# Replacements in a minibinder against a Methylibium muconolactone isomerase domain protein

A lysine stood out on the target, a long, charged side chain at one end of a helical face made largely of alanine. The target was the muconolactone isomerase domain-containing protein of Methylibium sp. Pch-M, possibly represented here by one domain, and the binder was a helical miniprotein of 70 residues. Structures and outcomes alike were computed, with a prediction rather than an assay deciding each verdict.

Target sequence: MVPGSGGACRRARWQGNPRARAGGDAPKVAASSFRRRPMQVLLHAHLRKPDRMSNQEFFGAWKQESAAVAAGVAAGVIHKVWKVPGRYEVVAIVEVESVEQIDALTHSLPLFKLGYDFMCDFQWTLLGSYEEWSQRLEGLAAG

Starting binder: DESSEEILSMIFFLIAALEVAISGKVEKVIIKLFRELGSEEKKEFIEYLKKNYPDNPNIQDLLKKLEKEL

The predicted pose of the binder on its target:
């Protein structure tokens, strides 16, 4: 168990802050602008509720996780997230610039920080551009 | 209070994103969440950042803005 629980235990209310739309103004930037294309990665998250854990504890921990996820969506870190009906499963698209960022984000999620990582099965899948693959197929198919 | 616990969970996750230089609106969202904290929690969080990230330029820039929110 990590020493200390973070000190403060006040309930947060996240309400009424409309997500400002980030502009898509960057497509025609000057040559001096640096633009790196982030990688999109697919997260499949599976939670396995332990037999002896109460629903209150299990869903309480998930509630904290969900708050962090909502903050990640608002901040543009998480592009989109879905709950899989009928399963304790979440699918998300996350944008990162390196594999090291995957670990940084994962280890900072409430489920990991609270020590519930033992019930988490997170699978990350790198996604490549299909258009780029299609272009490569032109060369591969050429005799 | 469960509300403060949730806010802090949100902020700590975004601090990790900011620490590794993930861009976007991370800093802006952290500041909005910080405003929801009580006065004592704000002071404690600022001291935590000073202790744990003394040399991270993104966190130092954030600290300047958070101190204006006190």
């Amino acid at each position: 168990m990590v020493p200390g629980s973070g000190g403060a235990c006040r309930r947060a209310r996240w309400q009424g802050n409309p997500r400002a739309r980030a502009g898509g103004d960057a497509p025609k930037v000057a040559a001096s602008s640096f633009r790196r294309r982030p990688m999109q990665v697919l997260l499949h998250a599976h939670l396995r509720k332990p037999d002896r854990m109460s629903n209150q504890e299990f869903f309480g921990a998930w509630k904290q996780e969900s708050a962090a996820v909502a903050a990640g969506v608002a901040a543009g870190v998480i592009h989109k997230v879905w709950k899989v009906p009928g399963r304790y499963e979440v699918v998300a698209i996350v944008e990162v610039e390196s594999v090291e960022q995957i670990d940084a984000l994962t280890h900072s999620l409430p489920l990991f920080k609270l020590g519930y990582d033992f019930m988490c099965d997170f699978q990350w899948t790198l996604l490549g551009s299909y258009e780029e693959w299609s272009q490569r197929l032109e060369g591969l198919a050429a005799g | 209070d469960e509300s403060s616990e949730e806010i802090l969970s949100m902020i700590f996750f975004l601090i990790a994103a900011l620490e590794v230089a993930i861009s976007g609106k991370v800093e802006k969202v952290i500041i909005k969440l910080f405003r929801e904290l009580g006065s004592e929690e704000k002071k404690e969080f600022i001291e935590y950042l000073k202790k744990n990230y003394p040399d991270n330029p993104n966190i130092q820039d954030l600290l300047k803005k958070l101190e204006k929110e006190l």

At the start, the binder's first helix lay along the alanine-rich face. Its Glu6 formed a salt bridge with that lysine, target Lys63, and its Ser9 hydrogen-bonded to target Gln64. Binder Met10, Phe13 and Leu14 covered target Ala67, Ala68, Ala71 and Ala75, with Phe13 also reaching target Leu105, Ser108 and Leu109. Binder Val20 and Ile22 met target Gln101, while Lys25 and Val29, on the binder's second helix, rested against target Ala75.

Each trial was made from, and compared with, the best design so far, called the parent sequence. Replaced residues always belonged to the binder.

## Trial 1: valine in place of Ser4, tyrosine in place of Ala17, arginine in place of Lys25

In the first helix, Ser4 had no steady contact and Ala17 only grazed target Val77 and Leu105. Lys25 rested on target Ala75, their backbones joined by a hydrogen bond. With these replacements computed binding went up, and the variant became the parent sequence.

Tyr17 lay against target Val77, Gln101 and Leu105 and made a backbone hydrogen bond to Gln101. Arg25 hydrogen-bonded to the backbone of target Ala74 and covered Ala75 and Gly76, while Val4 merely brushed target Arg11. The pose shifted, bringing binder Glu6, Phe12 and Phe13 onto target Ala67, Trp14 and Gly72, respectively. The tyrosine ring plausibly filled space that alanine had left empty, but its share of the gain was not isolated.

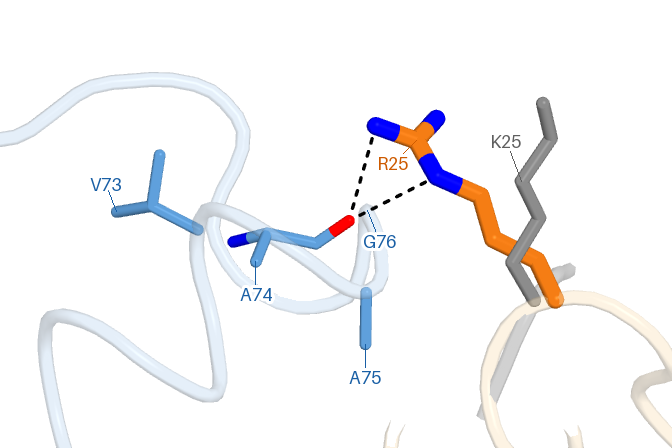
Arginine (orange) in place of Lys25 (gray), with target Val73, Ala74, Ala75 and Gly76 (blue) and the old binder laid onto the new pose. Only one of the repeated predictions is pictured each time, with dashes for its possible hydrogen bonds; the text follows the consensus of the predictions, so the two can differ.

## Trial 2: arginine in place of Lys51

Lys51, in the third helix, had no lasting contact with the target. The variant scored about level with the parent sequence and was not kept. Arginine found no partner either, so exchanging positive side chains here probably left the interface alone.

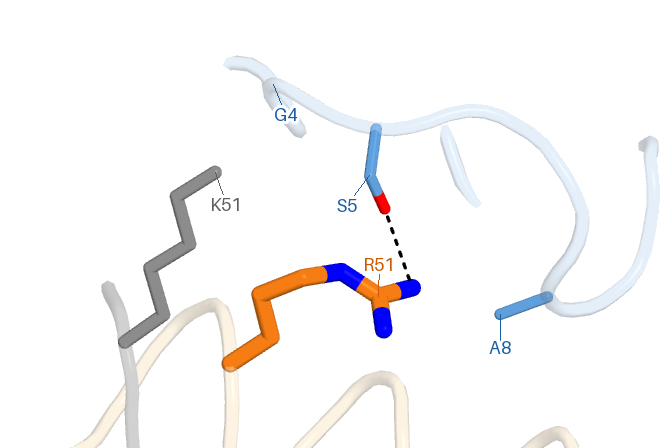
Arginine in place of Lys51, with target Gly4, Ser5 and Ala8.

## Trial 3: serine in place of Asn52

From the third helix, Asn52 lightly touched target Pro18 and Arg21. Computed binding hardly moved, and the parent sequence stayed. Serine made no steady contact. In a shifted pose, binder Ala16 settled on target Ala104 and Leu105 while binder Phe12 left target Trp14. The asparagine's glancing contacts apparently mattered little.

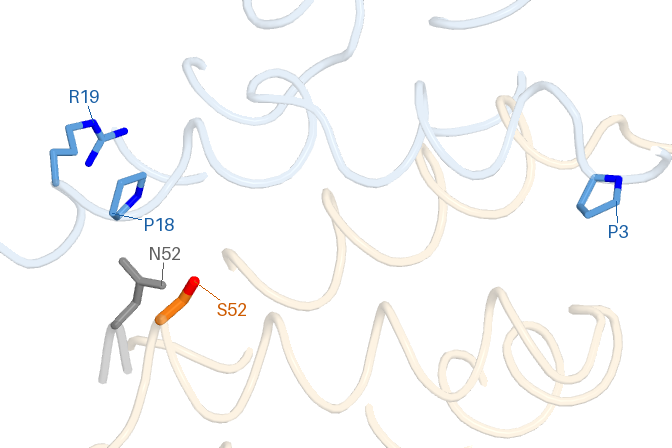
Serine in place of Asn52, with target Pro3, Pro18 and Arg19.

## Trial 4: tyrosine in place of Phe45

Phe45 sat in the third helix without a regular target partner. The modelled interaction remained about as strong, and the replacement was set aside. The added hydroxyl brought no steady contact. As the pose shifted, binder Phe12 traded target Trp14 for Ser108 and Lys113, and binder Phe13 lost target Gly72, with no evident net effect.

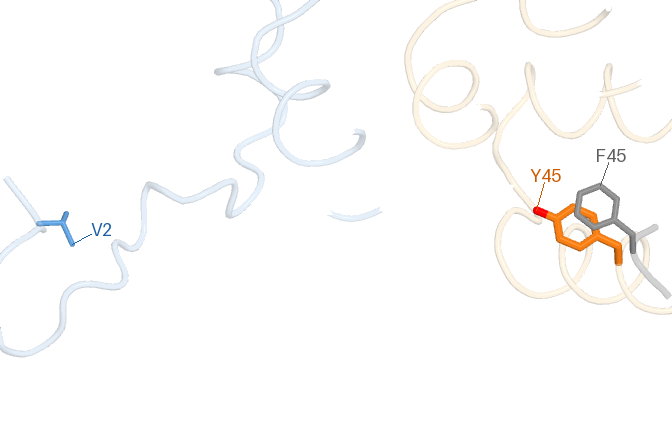
Tyrosine in place of Phe45, with target Val2.

## Trial 5: tyrosine in place of Glu2

Glu2, in the loop ahead of the first helix, made no consistent target contact. This variant scored far above the parent sequence and took its place. With a shift in pose, Tyr2 lay on target Ala67. An aromatic ring can cover an exposed methyl group as a carboxylate cannot, so it likely extended the nonpolar interface. This replacement came alone, so the gain was its own, although removing the negative charge may have been part of it.

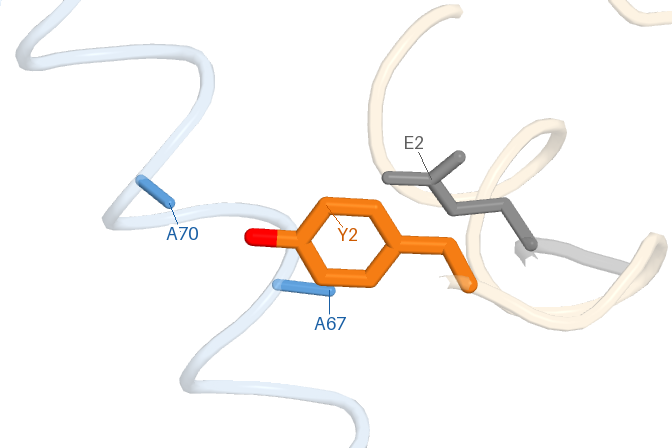
Tyrosine in place of Glu2, with target Ala67 and Ala70.

## Trial 6: arginine in place of Ser9, valine in place of Ala16 and of Arg25

Ser9 hydrogen-bonded to target Gln64, and Ala16, also in the first helix, skimmed target Ala104, Leu105 and Ser108. Arg25 held the backbone of target Ala74 and lay over Ala75 and Gly76. Computed binding went down sharply, and the parent sequence was retained.

Arg9 kept the bond to Gln64 and reached target Pro110 and Leu114, while Val16 pressed on the residues alanine had skimmed. Val25 retained only Ala75. In the shifted pose, binder Glu6 lost target Ala67, and binder Tyr17 lost target Leu105 and its backbone bond to Gln101. Extra bulk may have levered the first helix out of position, and valine could not supply arginine's side-chain hydrogen bond, but these causes could not be separated.

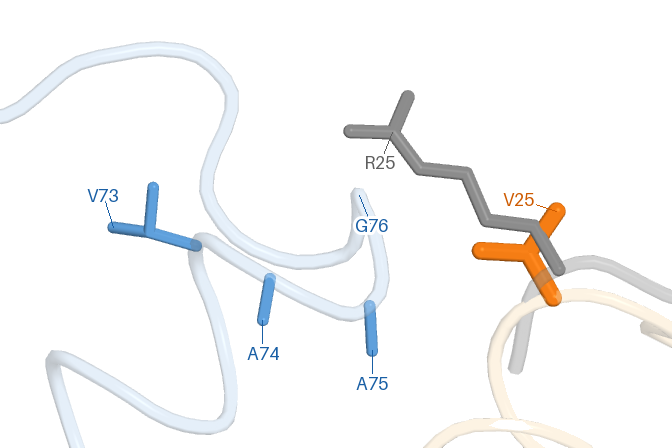
Valine in place of Arg25, with target Val73, Ala74, Ala75 and Gly76.

## Trial 7: phenylalanine in place of Leu14

Leu14, midway along the first helix, sat against target Ala71 and Ala75. The modelled interaction became much weaker, and the variant was dropped. The binder could not be placed reliably, so no new contacts could be read. A rigid ring may have been too large for a spot where the helices approached closely.

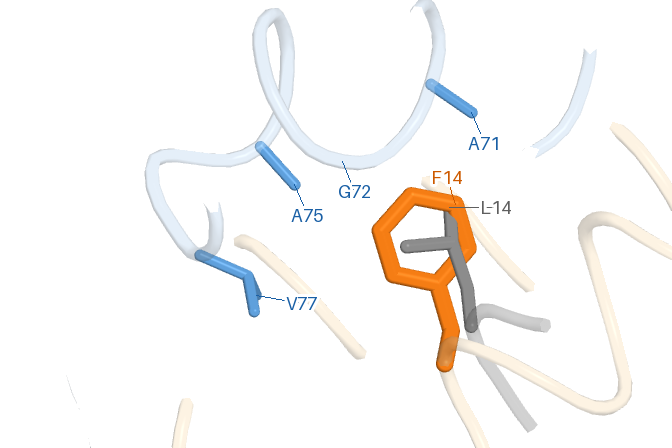
Phenylalanine in place of Leu14, with target Ala71, Gly72, Ala75 and Val77.

## Trial 8: aspartate in place of Phe12

Phe12, on the flank of the first helix, brushed target Arg13, Trp14, Ser108 and Lys113. The replacement was expected neither to help nor to hurt, and was not adopted. Asp12 formed a salt bridge with target Lys113, and binder Ser9 leaned onto target Gln64 as the pose shifted. The ion pair perhaps only repaid the cost of displacing water and losing the ring.

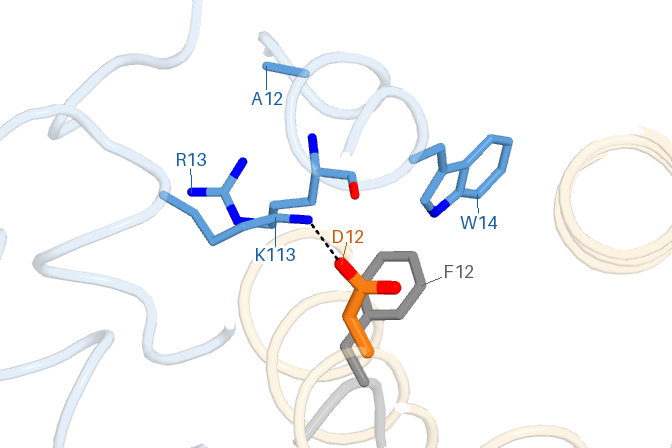
Aspartate in place of Phe12, with target Ala12, Arg13, Trp14 and Lys113.

## Trial 9: glutamate in place of Asn58

Asn58, in the fourth helix, had no steady target contact. The variant scored far below the parent sequence and was discarded. No dependable pose emerged, and the contacts did not explain the loss. An effect on the binder's own fold was one possibility.

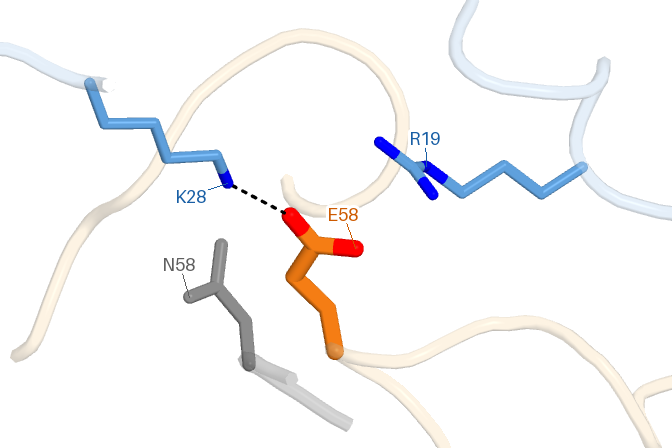
Glutamate in place of Asn58, with target Arg19 and Lys28.

## Trial 10: lysine in place of Tyr48

Tyr48, in the third helix, rested against target Trp14. Computed binding was essentially unchanged, so the parent sequence stood. Lysine held no target partner, and a shift brought binder Ala16 onto target Ala104 and Leu105. The aromatic contact with Trp14 seemed dispensable.

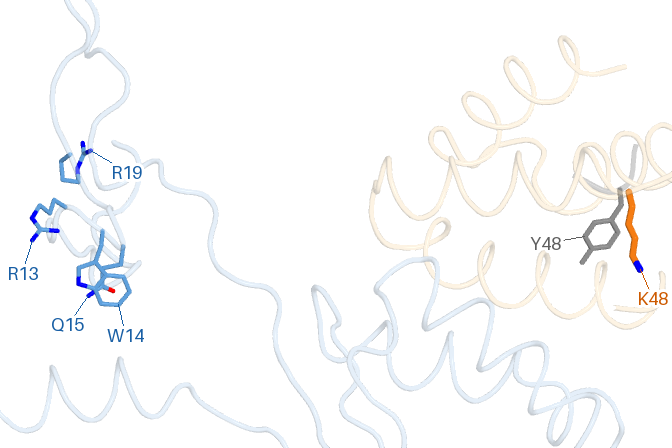
Lysine in place of Tyr48, with target Arg13, Trp14, Gln15 and Arg19.

## Trial 11: asparagine in place of Glu6

Early in the first helix, Glu6 paired with target Lys63 and lay against Ala67. This replacement was expected to reduce affinity and was not carried forward. Asn6 still met Ala67, but the salt bridge was gone, and closer contact between binder Ser9 and target Gln64 in the shifted pose did not compensate. The shorter, neutral amide probably lacked the reach and charge that suited the lysine.

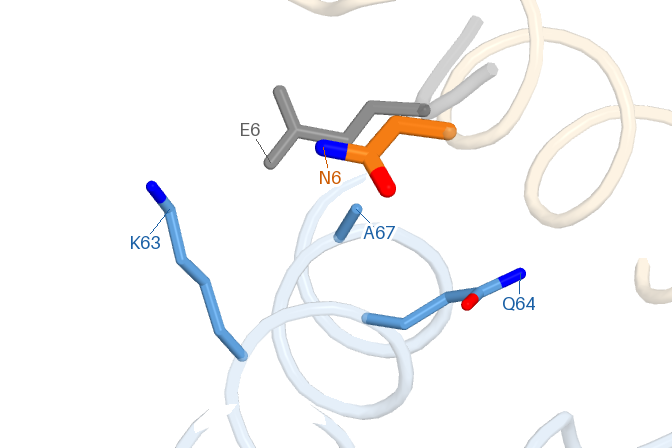
Asparagine in place of Glu6, with target Lys63, Gln64 and Ala67.

## Trial 12: arginine in place of Tyr48

The parent sequence still had Tyr48 against target Trp14. With arginine there the design scored about the same, and tyrosine stayed. The pose shifted and Arg48 made no lasting contact, which suggested, as lysine had, that Trp14 contributed little.

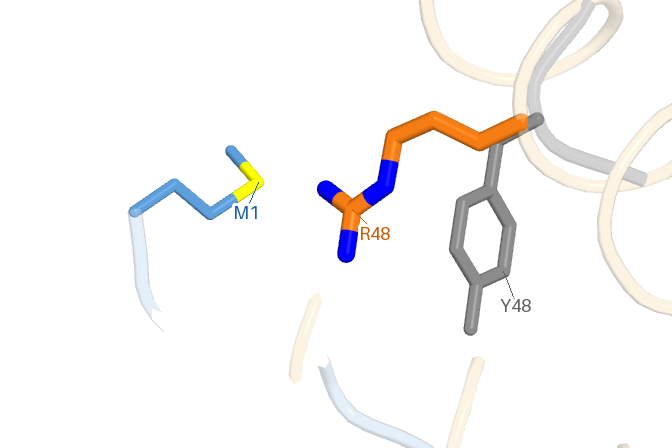
Arginine in place of Tyr48, with target Met1 and the old binder laid onto the new pose.

## Trial 13: tryptophan in place of Leu8

Leu8, in the first helix, just reached target Arg13. The modelled interaction grew neither clearly stronger nor weaker, leaving the parent sequence in place. Although the pose shifted, tryptophan found no steady partner, probably because this position pointed away from the main binding face.

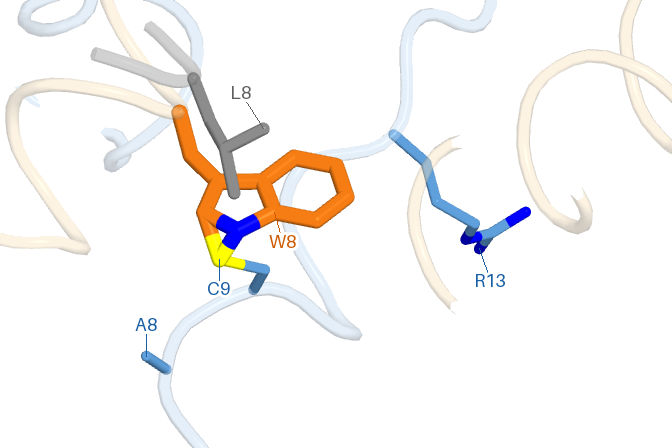
Tryptophan in place of Leu8, with target Ala8, Cys9 and Arg13.

## Trial 14: valine in place of Leu14, leucine in place of Ala16, tyrosine in place of Val26

Leu14 covered target Ala71 and Ala75, and Ala16 grazed target Ala104, Leu105 and Ser108. Val26, in the second helix, lightly met target Ala75 and Val77. Computed binding fell steeply, and none of the replacements was kept. The pose was too uncertain to interpret. Valine is shorter than leucine and less suited to helices, so position 14 may again have fitted poorly, but crowding at 16 or 26 could equally have been responsible.

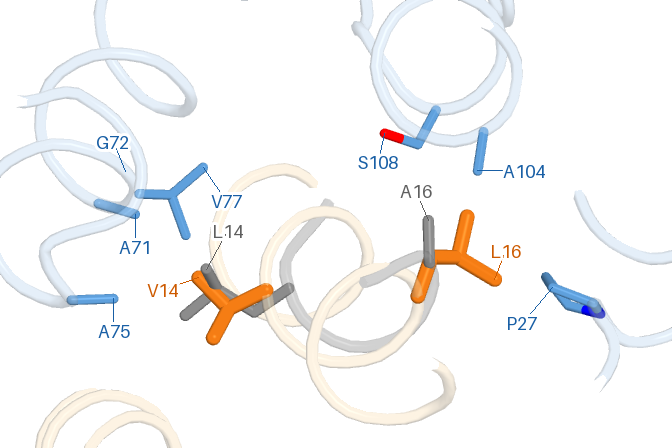
Valine in place of Leu14 and leucine in place of Ala16, with target Pro27, Ala71, Gly72, Ala75, Val77, Ala104 and Ser108.

## Trial 15: glycine in place of Val20

Val20, at the end of the first helix, pressed on target Gln101. The modelled interaction got stronger, making this variant the parent sequence. Gly20 only grazed Gln101 in the shifted pose, so added contact at this position did not explain the gain. Removing the branched side chain may have eased crowding, or let the backbone turn more freely into the following loop.

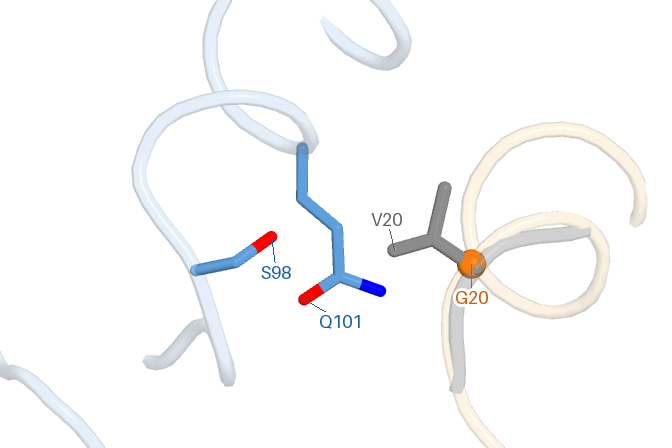
Glycine in place of Val20, with target Ser98 and Gln101.

## Trial 16: lysine in place of Ala21

Ala21, in the loop after the first helix, lay against target Glu97. The variant scored below the parent sequence and was left behind. Lys21 kept that contact and even added a salt bridge to Glu97, so the contacts did not account for the decline. Restraining a long, well-hydrated side chain, or the accompanying shift in pose, may have cost more than the pairing returned.

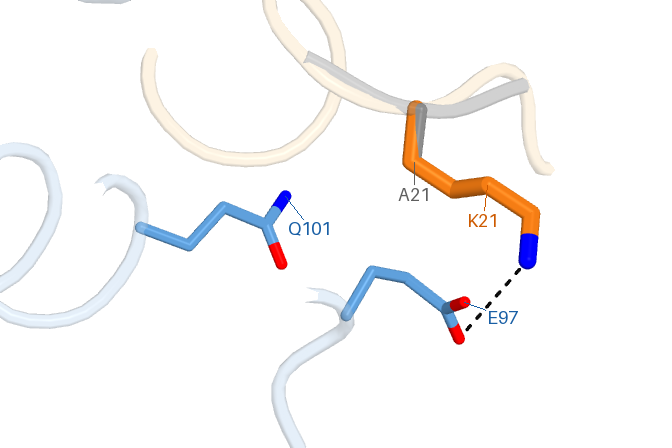
Lysine in place of Ala21, with target Glu97 and Gln101 and the old binder laid onto the new pose.

## Trial 17: alanine in place of Ser9

Ser9 hydrogen-bonded from the first helix to target Gln64. Predicted affinity stayed about where it was, and serine was retained. Ala9 lost the bond and only brushed target Gln64, Ala68 and Pro110, while a shift put binder Phe12 and Tyr48 against target Trp14. The hydrogen bond appeared to be worth little, or to be easily offset.

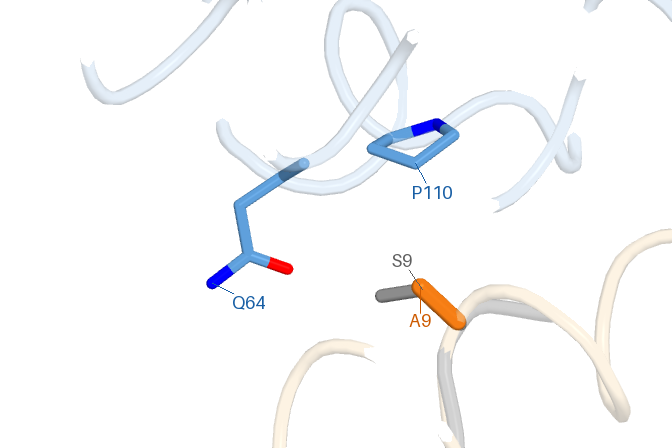
Alanine in place of Ser9, with target Gln64 and Pro110 and the old binder laid onto the new pose.

## Trial 18: asparagine in place of Ser9, lysine in place of Phe12, methionine in place of Phe13

Along the first helix, Ser9 bonded to target Gln64, Phe12 skimmed target Ser108, and Phe13 sat among target Ala68, Gly72, Leu105 and Leu109. The combination was expected to hurt greatly and was rejected.

The binder adopted a different pose, in which Asn9 and Lys12 had no steady partners and Met13 lay on target Ala67 and Ala68, having lost the leucines. Positions 9 and 12 had each tolerated another replacement, which made the missing Phe13 ring the likeliest cause, although it was never tested alone.

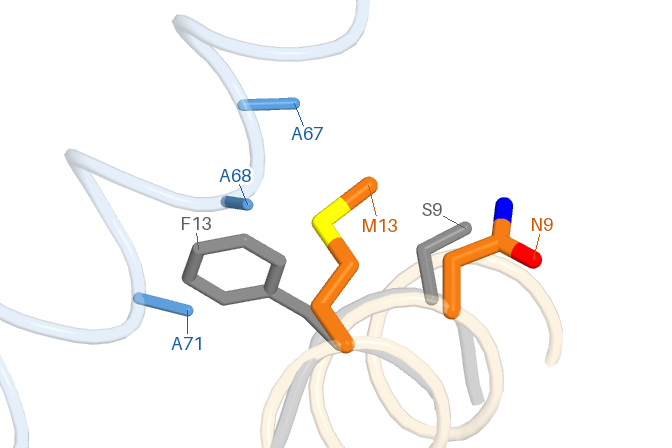
Methionine in place of Phe13 and asparagine in place of Ser9, with target Ala67, Ala68 and Ala71 and the old binder laid onto the new pose.

## The final design

The best design was the variant from trial 15, which scored far above the start and had a confidently predicted interface. It carried tyrosine in place of Glu2, valine in place of Ser4, tyrosine in place of Ala17, glycine in place of Val20 and arginine in place of Lys25.

Final binder: DYSVEEILSMIFFLIAYLEGAISGRVEKVIIKLFRELGSEEKKEFIEYLKKNYPDNPNIQDLLKKLEKEL

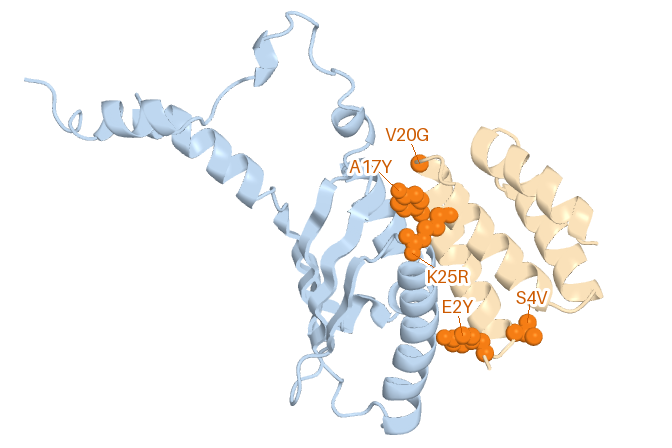
The whole final complex, with the target pale blue, the binder pale orange and the side chains that differ from the start as orange spheres.

## What this target wanted from a binder

The predictions favored nonpolar cover along the target's alanine-rich helix. In the binder, that meant tyrosine at 2 over target Ala67, methionine at 10 over Ala67 and Ala71, leucine at 14 over Ala71 and Ala75, and valine at 29 over Ala74 and Ala75, though 10 and 29 were never varied. Aromatic rings at binder positions 13 and 17 reached across to target Leu105. Polar contacts flanked this core, with glutamate at 6 pairing with target Lys63 and arginine at 25 bonding to the backbone of target Ala74. Support for 13, 17 and 25 came only from contacts and combined replacements.

Near target Gln101 and Glu97, the predictions favored small binder residues, glycine at 20 and alanine at 21. They were indifferent to the single replacements tried at binder positions 8, 9 and 12 and in the third helix. They disfavored phenylalanine at 14, a neutral amide at 6, lysine at 21 and, for unclear reasons, glutamate at 58, along with the combinations that enlarged 16 or removed the ring at 13. New salt bridges at the rim brought no computed gain, and the predictions instead favored keeping the one to target Lys63 while fitting the nonpolar face closely.